The starting design was a 93-residue minibinder that lay against a bacterial NTP pyrophosphohydrolase MazG-like domain-containing protein, making contact chiefly through its second and fourth helices.

Starting design: SKFPEALKEADDDQDKIFVIGVFTLVDLVAGLVGGDDDDEPPVTDEELDKLEEAAIEIQKTYREKRQNGDEDRGKLKEPMAKFVDVTLEIANR

Target: MKFELSPETGKHNLLWMIGEIGEVIDIVKKYRDIKPTNDVELRNHLVEEMADVLMHYNDVMLCYGISADELQQAYTAKFEKNMTRW

The predicted pose of the binder on its target:
């Protein structure tokens, strides 16, 4: 089936993305607190979830028609704020 | 930061959106493994540079996929694995 660029599809991708971010956070915390006895499985899970987050993020931006210029302005404003902290 | 050059190298809006996403991921990861909420040391400039180099590989792979009409999402796993390896190296310091 074709991927449709619509707000309904955007909401679906956003919910997926939020779930995948939650799993990334859990994995990173597990590595910090308790080293896993099977690093390969945990590492592969983290790789998969991070790639999925990035792809769903991209789909959400496309579904809501957010421009690169809008995103660049928001990202740059956050980046400059962090620089002034130092 | 390698962000301005990566953004300049992007071919179109969709590639630029992806570059912004990848560098946002760098910032999020650095906050999770750095000294944001629990008094861990902040990510060093060298560590951030390693994260950004891996992010550039992810972006380059994405751009090449689009240029070739390659829809295989699995192609991002290899450069993402490099990014994850750097992340875990920092988290375990």
């Amino acid at each position: 089936m074709k991927f449709e660029l619509s707000p309904e599809t955007g909401k679906h991708n956003l919910l997926w993305m939020i779930g995948e971010i939650g799993e990334v956070i859990d994995i990173v915390k597990k590595y910090r607190d308790i080293k896993p006895t099977n690093d390969v499985e945990l590492r592969n899970h983290l790789v998969e979830e991070m790639a999925d987050v990035l792809m769903h993020y991209n789909d959400v931006m496309l579904c809501y028609g957010i421009s690169a210029d809008e995103l660049q302005q928001a990202y740059t404003a956050k980046f400059e704020k962090n620089m002034t902290r130092w | 930061s390698k962000f301005p050059e990566a953004l300049k190298e992007a071919d179109d809006d969709q590639d630029k959106i992806f570059v912004i996403g990848v560098f946002t991921l760098v910032d999020l990861v650095a906050g999770l493994v750095g000294g944001d909420d629990d008094d861990e040391p902040p990510v060093t400039d060298e560590e951030l540079d390693k994260l950004e180099e891996a992010a550039i590989e992810i972006q380059k792979t994405y751009r090449e996929k689009r240029q070739n009409g390659d829809e295989d999402r699995g192609k991002l796993k290899e450069p993402m694995a490099k990014f994850v390896d750097v992340t875990l190296e920092i988290a375990n310091r």

Binder helix 2 ran along a largely hydrophobic target surface that included L54, Y57, L71 and Y75, while helix 4 covered the target's L46, V47, M50 and M55, with salt bridges on either side. All structures and outcomes described here were predicted computationally, and none was measured in the laboratory. Each design was compared with the baseline, meaning the best design up to that point.

The combination D27Q, P42E, A81K and L88K was predicted to be strongly damaging. The binder could not be placed reliably, so any explanation had to be inferred from the baseline. There, binder L88 rested against target Y31, R43 and L46, and binder A81 against target V47. The lysines may have put charge on these mostly nonpolar contacts, although binder D27 and P42 had also touched the target, at Y75 and W86.

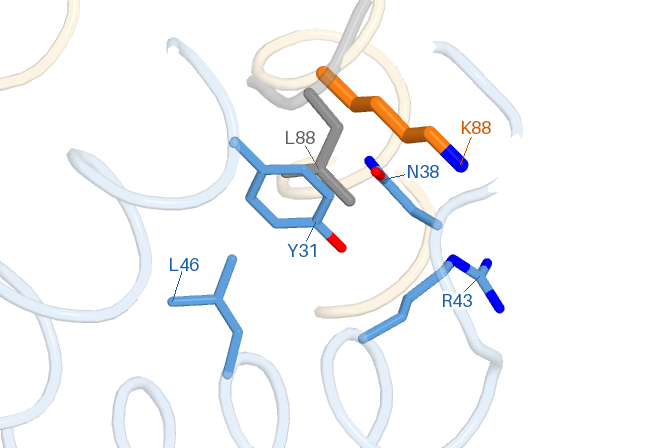
L88K, with the old side chain in gray, the new one in orange, and target Y31, N38, R43 and L46 in blue. These views use one predicted model apiece and draw its polar contacts as dashes; the text follows the consensus of the predictions, so the two can differ.

A design carrying K16F, L32W, R73K and M80Q was also predicted to be severely damaging, and gave no dependable complex. Binder L32 had fitted against target I25 and V28, where tryptophan may have been too bulky. Glutamine would also have brought a polar amide to the place where binder M80 covered target V47, M50 and A51.

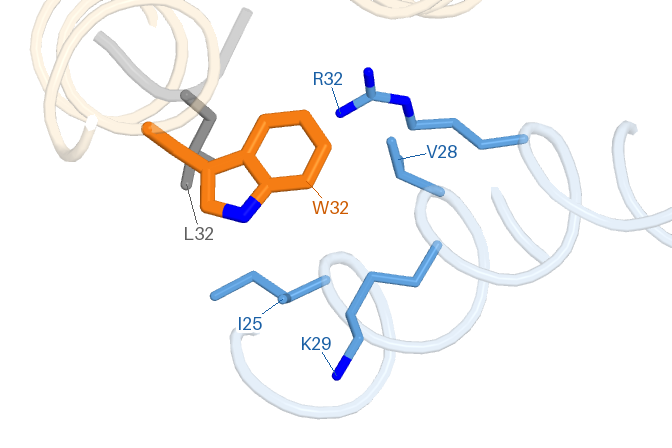
L32W beside target I25, V28, K29 and R32.

Pairing F23L with L88H was predicted to do heavy damage. The binding geometry became uncertain, but leucine would have removed the aromatic ring lying on target Y75, and histidine would have offered a more polar partner to target Y31 and L46. Either could have been responsible.

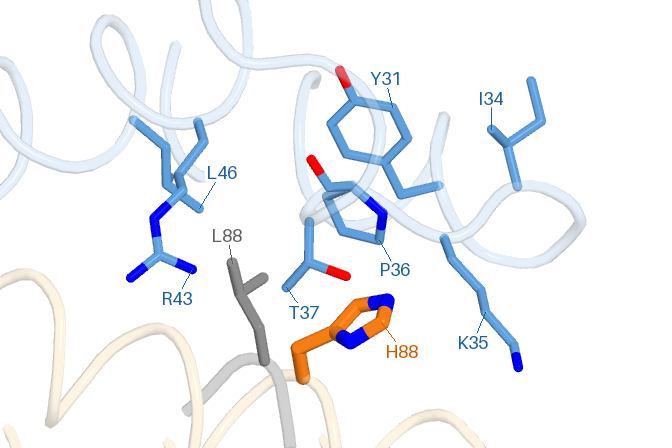
L88H among target residues including Y31, K35, R43 and L46.

For I20F with A81K, the prediction was again strongly damaging, with no credible binding mode. Binder I20 had nestled among target L71, Q72 and Y75, possibly leaving too little room for a phenyl ring. The lysine near target V47 was an equally plausible cause.

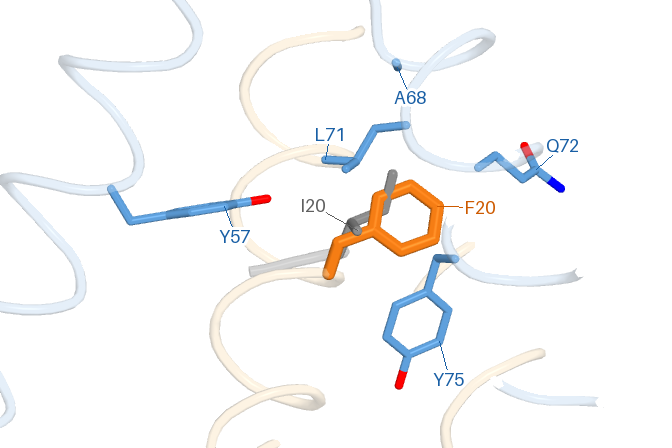
I20F with target Y57, A68, L71, Q72 and Y75.

Together, Q14L, V33S and G34L were predicted to be damaging, though less severely. Binder Q14 had leaned on target L62, binder V33 had only grazed the target, and binder G34 had made no lasting contact. With no reliable new structure, these sparse interactions left the result unexplained.

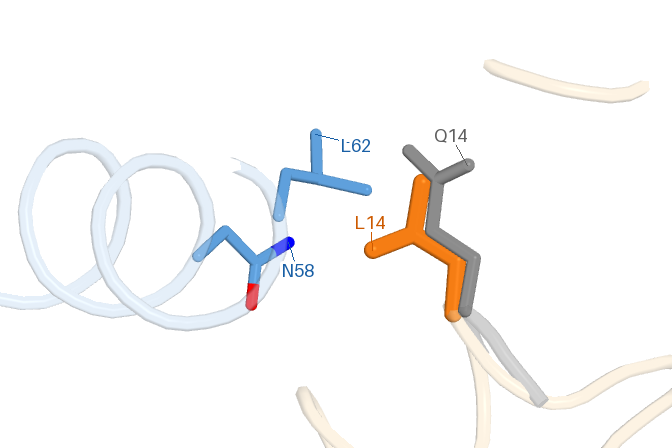
Q14L next to target N58 and L62.

The set L7A, I17L, I58V and M80A was predicted to be highly damaging and left the binder's position unresolved. The alanines would have shortened side chains that had covered target Q72 and the patch around target M50. Leucine also altered the branching of binder I17, which had been enclosed by target Y57, M61, A68 and L71.

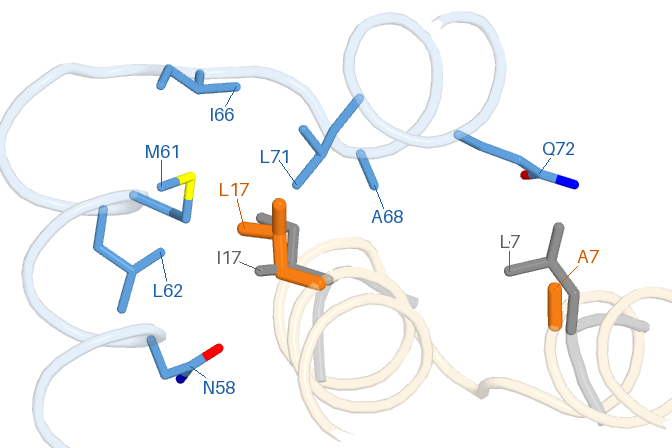
I17L and L7A near target M61, L62, A68, L71 and Q72.

Severe damage was likewise predicted for S1K, I17K, R73L and N92D. No trustworthy complex emerged, but burying lysine in the hydrophobic site of binder I17 would probably have been costly. Leucine also could not have preserved the salt bridge from binder R73 to target D59.

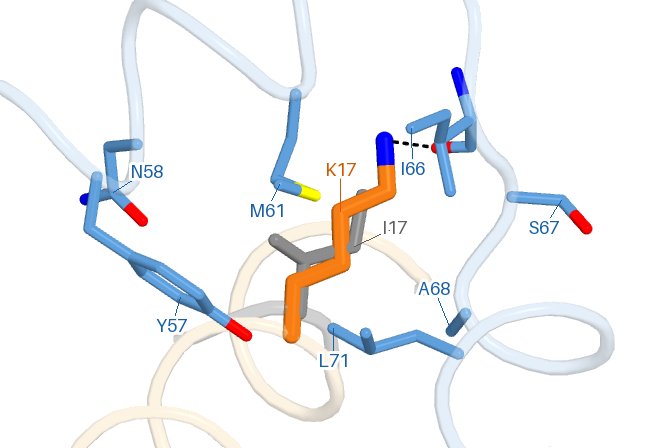
I17K among target residues including Y57, M61, A68 and L71.

Introducing I20E and R73K was predicted to be strongly damaging, and the docking was again uncertain. R73K conserved charge, whereas I20E put a carboxylate where isoleucine had met target L71 and Y75. The cost of stripping water from that charge made I20E the likelier cause, although neither mutation was tested alone.

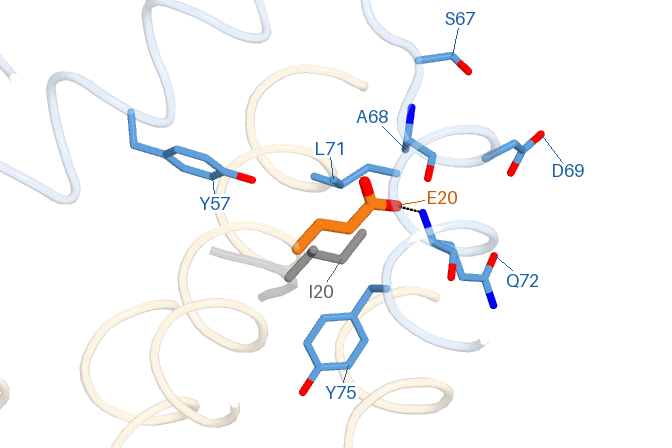
I20E with target A68, D69, L71, Q72 and Y75 nearby.

The mutations D13F, L88N and N92H were jointly predicted to be very damaging, with no convincing placement of the binder. Asparagine would have been a small, polar substitute for the leucine against target Y31 and L46. As with lysine and histidine, this suggested that binder position 88 needed hydrophobic bulk, though binder D13's contact with target A68 could also have mattered.

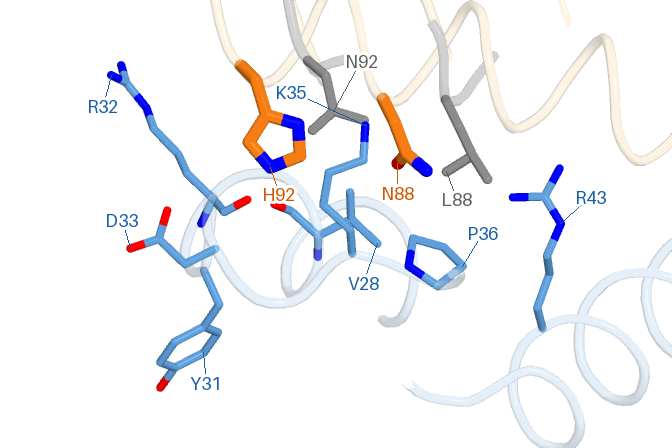
N92H and L88N near target Y31, K35, P36 and R43.

Combining I17L, D38E and V84R was predicted to be severely damaging and yielded no reliable interface. The first two mutations were chemically conservative, but V84R placed a long cation where valine had met target L46 and V47, a plausible mismatch in both size and polarity.

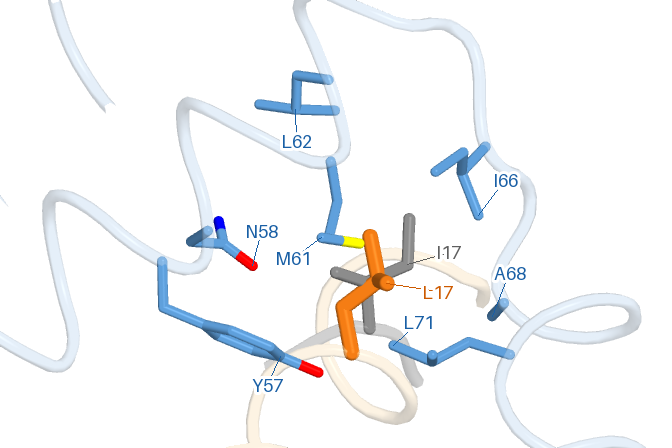
I17L surrounded by target residues including Y57, M61, L62 and L71.

The set D13E, V22L, T24M and E40S was predicted to be advantageous, and all four mutations entered the baseline. Binder E13 kept the aspartate's contact with target A68, hydrogen-bonded to its backbone and reached target S67. Binder M24 lay against target Y75, which threonine had only brushed, and binder S40 gave a previously unengaged position a hydrogen bond to target R32. These gains may have outweighed the looser contact of binder L22 with target L54.

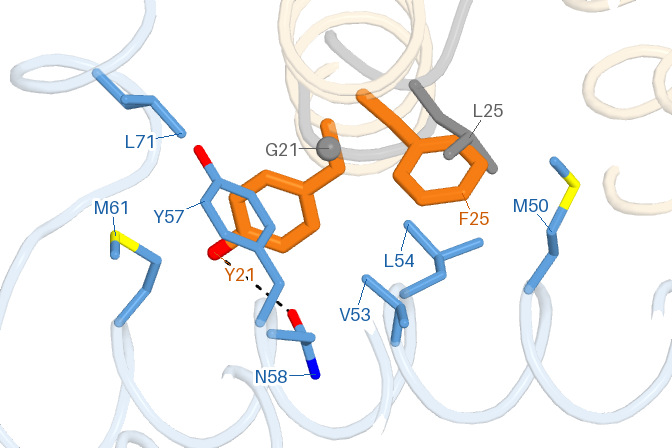
G21Y and L25F near target M50, L54, Y57 and M61.



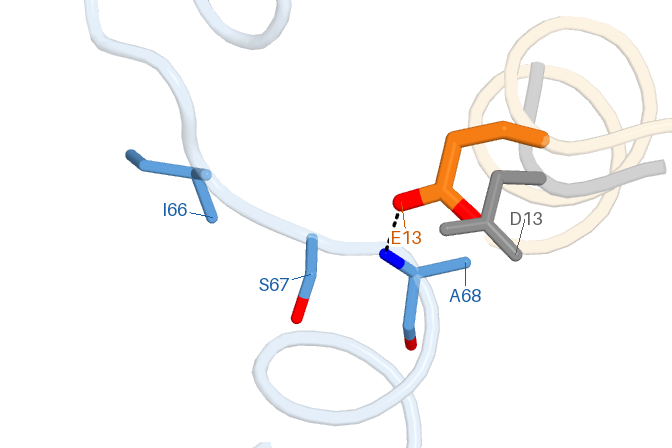
D13E beside target I66, S67 and A68.

That design had been preceded by G21Y, V22M and L25F, a combination predicted to be strongly damaging relative to the starting design and not carried forward. Its binding mode was uncertain. The backbone of binder G21 had been close enough to hydrogen-bond to target Y57, so tyrosine there, with larger neighbours facing target L54 and M50, probably crowded the interface.

Adding Q14R and E57D to the new baseline was predicted to be advantageous, and both were retained. Binder R14 settled against target L62, which the glutamine had by then only skimmed, while binder position 57 stayed clear of the target. Elsewhere, binder M24 reached target Y57 and binder A91 engaged target Y31 and K35, although binder S40 lost its hydrogen bond. Arginine was the likelier contributor, but its effect was not isolated.

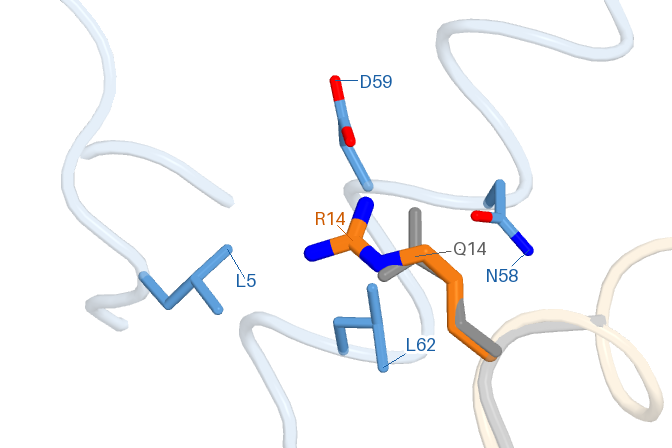
Q14R with target L5, N58, D59 and L62.

For V26I, D27E and D38H, the prediction was also advantageous, and this design became the baseline. Binder E27 exchanged the aspartate's contacts with target Y75 for packing against target F79 and a hydrogen bond to target N82. Binder H38 stayed against target R32, giving up a salt bridge but perhaps relieving repulsion from target D33. Binder position 26 remained outside the interface, while binder R14 gained a hydrogen bond to target N58 and binder R73 a salt bridge to target D52.

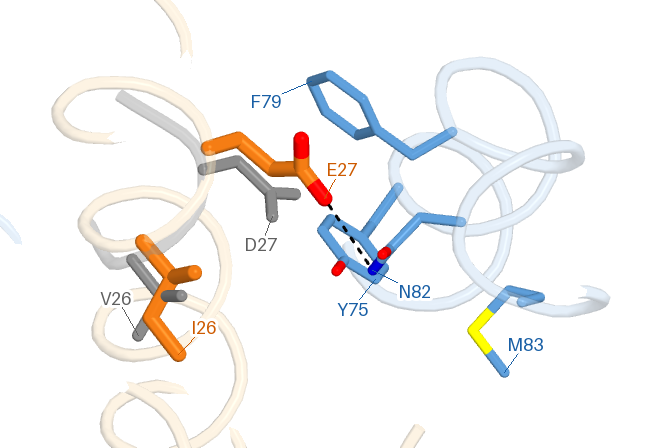
D27E and V26I with target Y75, F79, N82 and M83.

Together, S1G, L22A and D49E were predicted to be strongly damaging. Alanine scarcely reached target L54, which leucine had covered, and binder E49 lost the aspartate's salt bridge to target R85 despite having the same charge. Binder R14 also lost its bonds to target N58 and D59, so the damage probably had several sources.

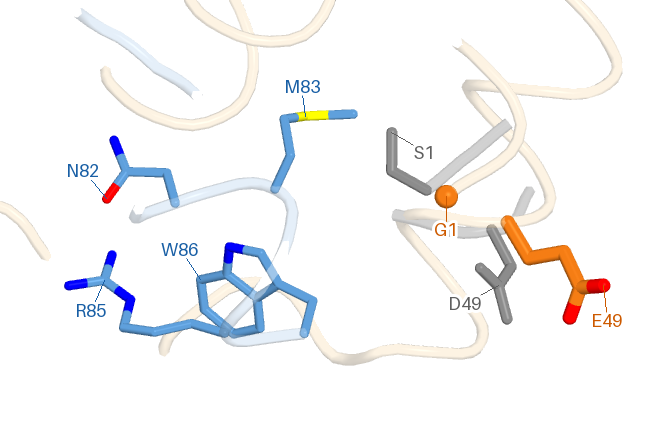
S1G and D49E near target N82, M83, R85 and W86.

Heavy damage was predicted when R14H was paired with N92F. Binder H14 still touched target L62 but lacked arginine's hydrogen bonding to target N58 and salt bridge to target D59. Binder F92 settled against target I34, K35 and P36, where asparagine had made little contact, but this apparently could not compensate. Binder L25 and L32 also lost hydrophobic contacts.

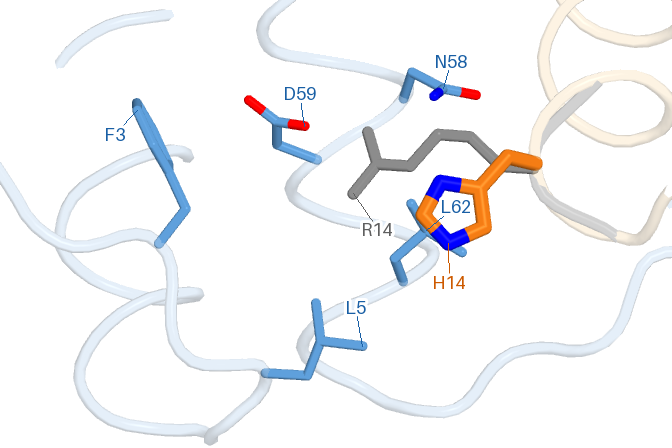
R14H with target F3, L5, N58, D59 and L62.

The pair D85Q and N92Q was predicted to be severely damaging. Binder Q85 replaced the salt bridge to target R43 with a hydrogen bond and packing, while binder Q92 remained marginal to the interface. Losing the charge pair may have unsettled the wider fit, since binder R14, L32 and A91 also lost contacts.

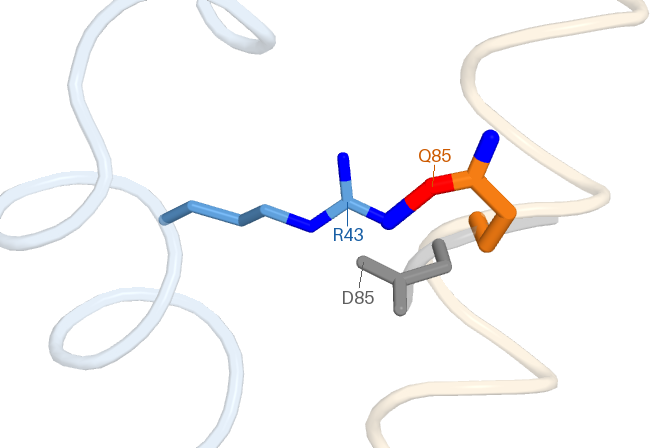
D85Q beside target R43.

The best design overall carried D13E, Q14R, V22L, T24M, V26I, D27E, D38H, E40S and E57D, which together were predicted to be strongly advantageous over the start and gave a confidently modelled interface.

Final design: SKFPEALKEADDERDKIFVIGLFMLIELVAGLVGGDDHDSPPVTDEELDKLEEAAIDIQKTYREKRQNGDEDRGKLKEPMAKFVDVTLEIANR

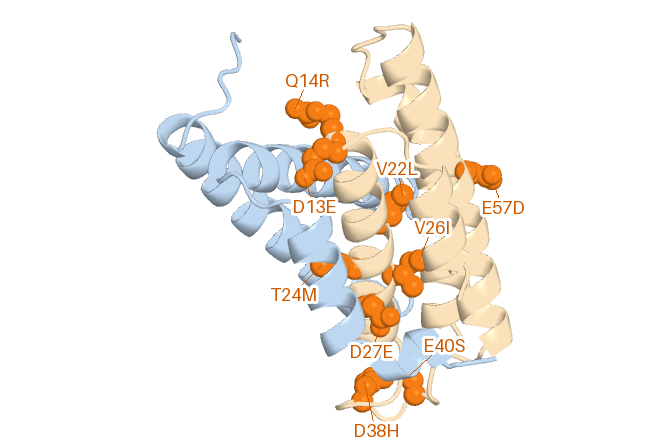
The final complex, with the target in pale blue, the binder in pale orange, and side chains that differ from the start as orange spheres.

For this target, the predictions favored a closely fitted hydrophobic centre. On binder helix 2, that meant isoleucines at 17 and 20 near target A68 and L71, glycine at 21 against target Y57, leucine at 22 on target L54, and methionine at 24 on target Y57 and Y75. Binder L32, M80, V84 and L88 extended this nonpolar surface. Around it, the predictions favored polar side chains of suitable charge and reach: binder E13 at target A68, binder R14 at target N58 and D59, binder E27 at target N82, and binder D49 and D85 opposite target R85 and R43, respectively. They disfavored charged or polar groups in the centre, large size changes at close contacts, and loss of the salt bridges made by binder R14, D49 and D85. Because mutations always came in groups, each preference at a single position remained an inference.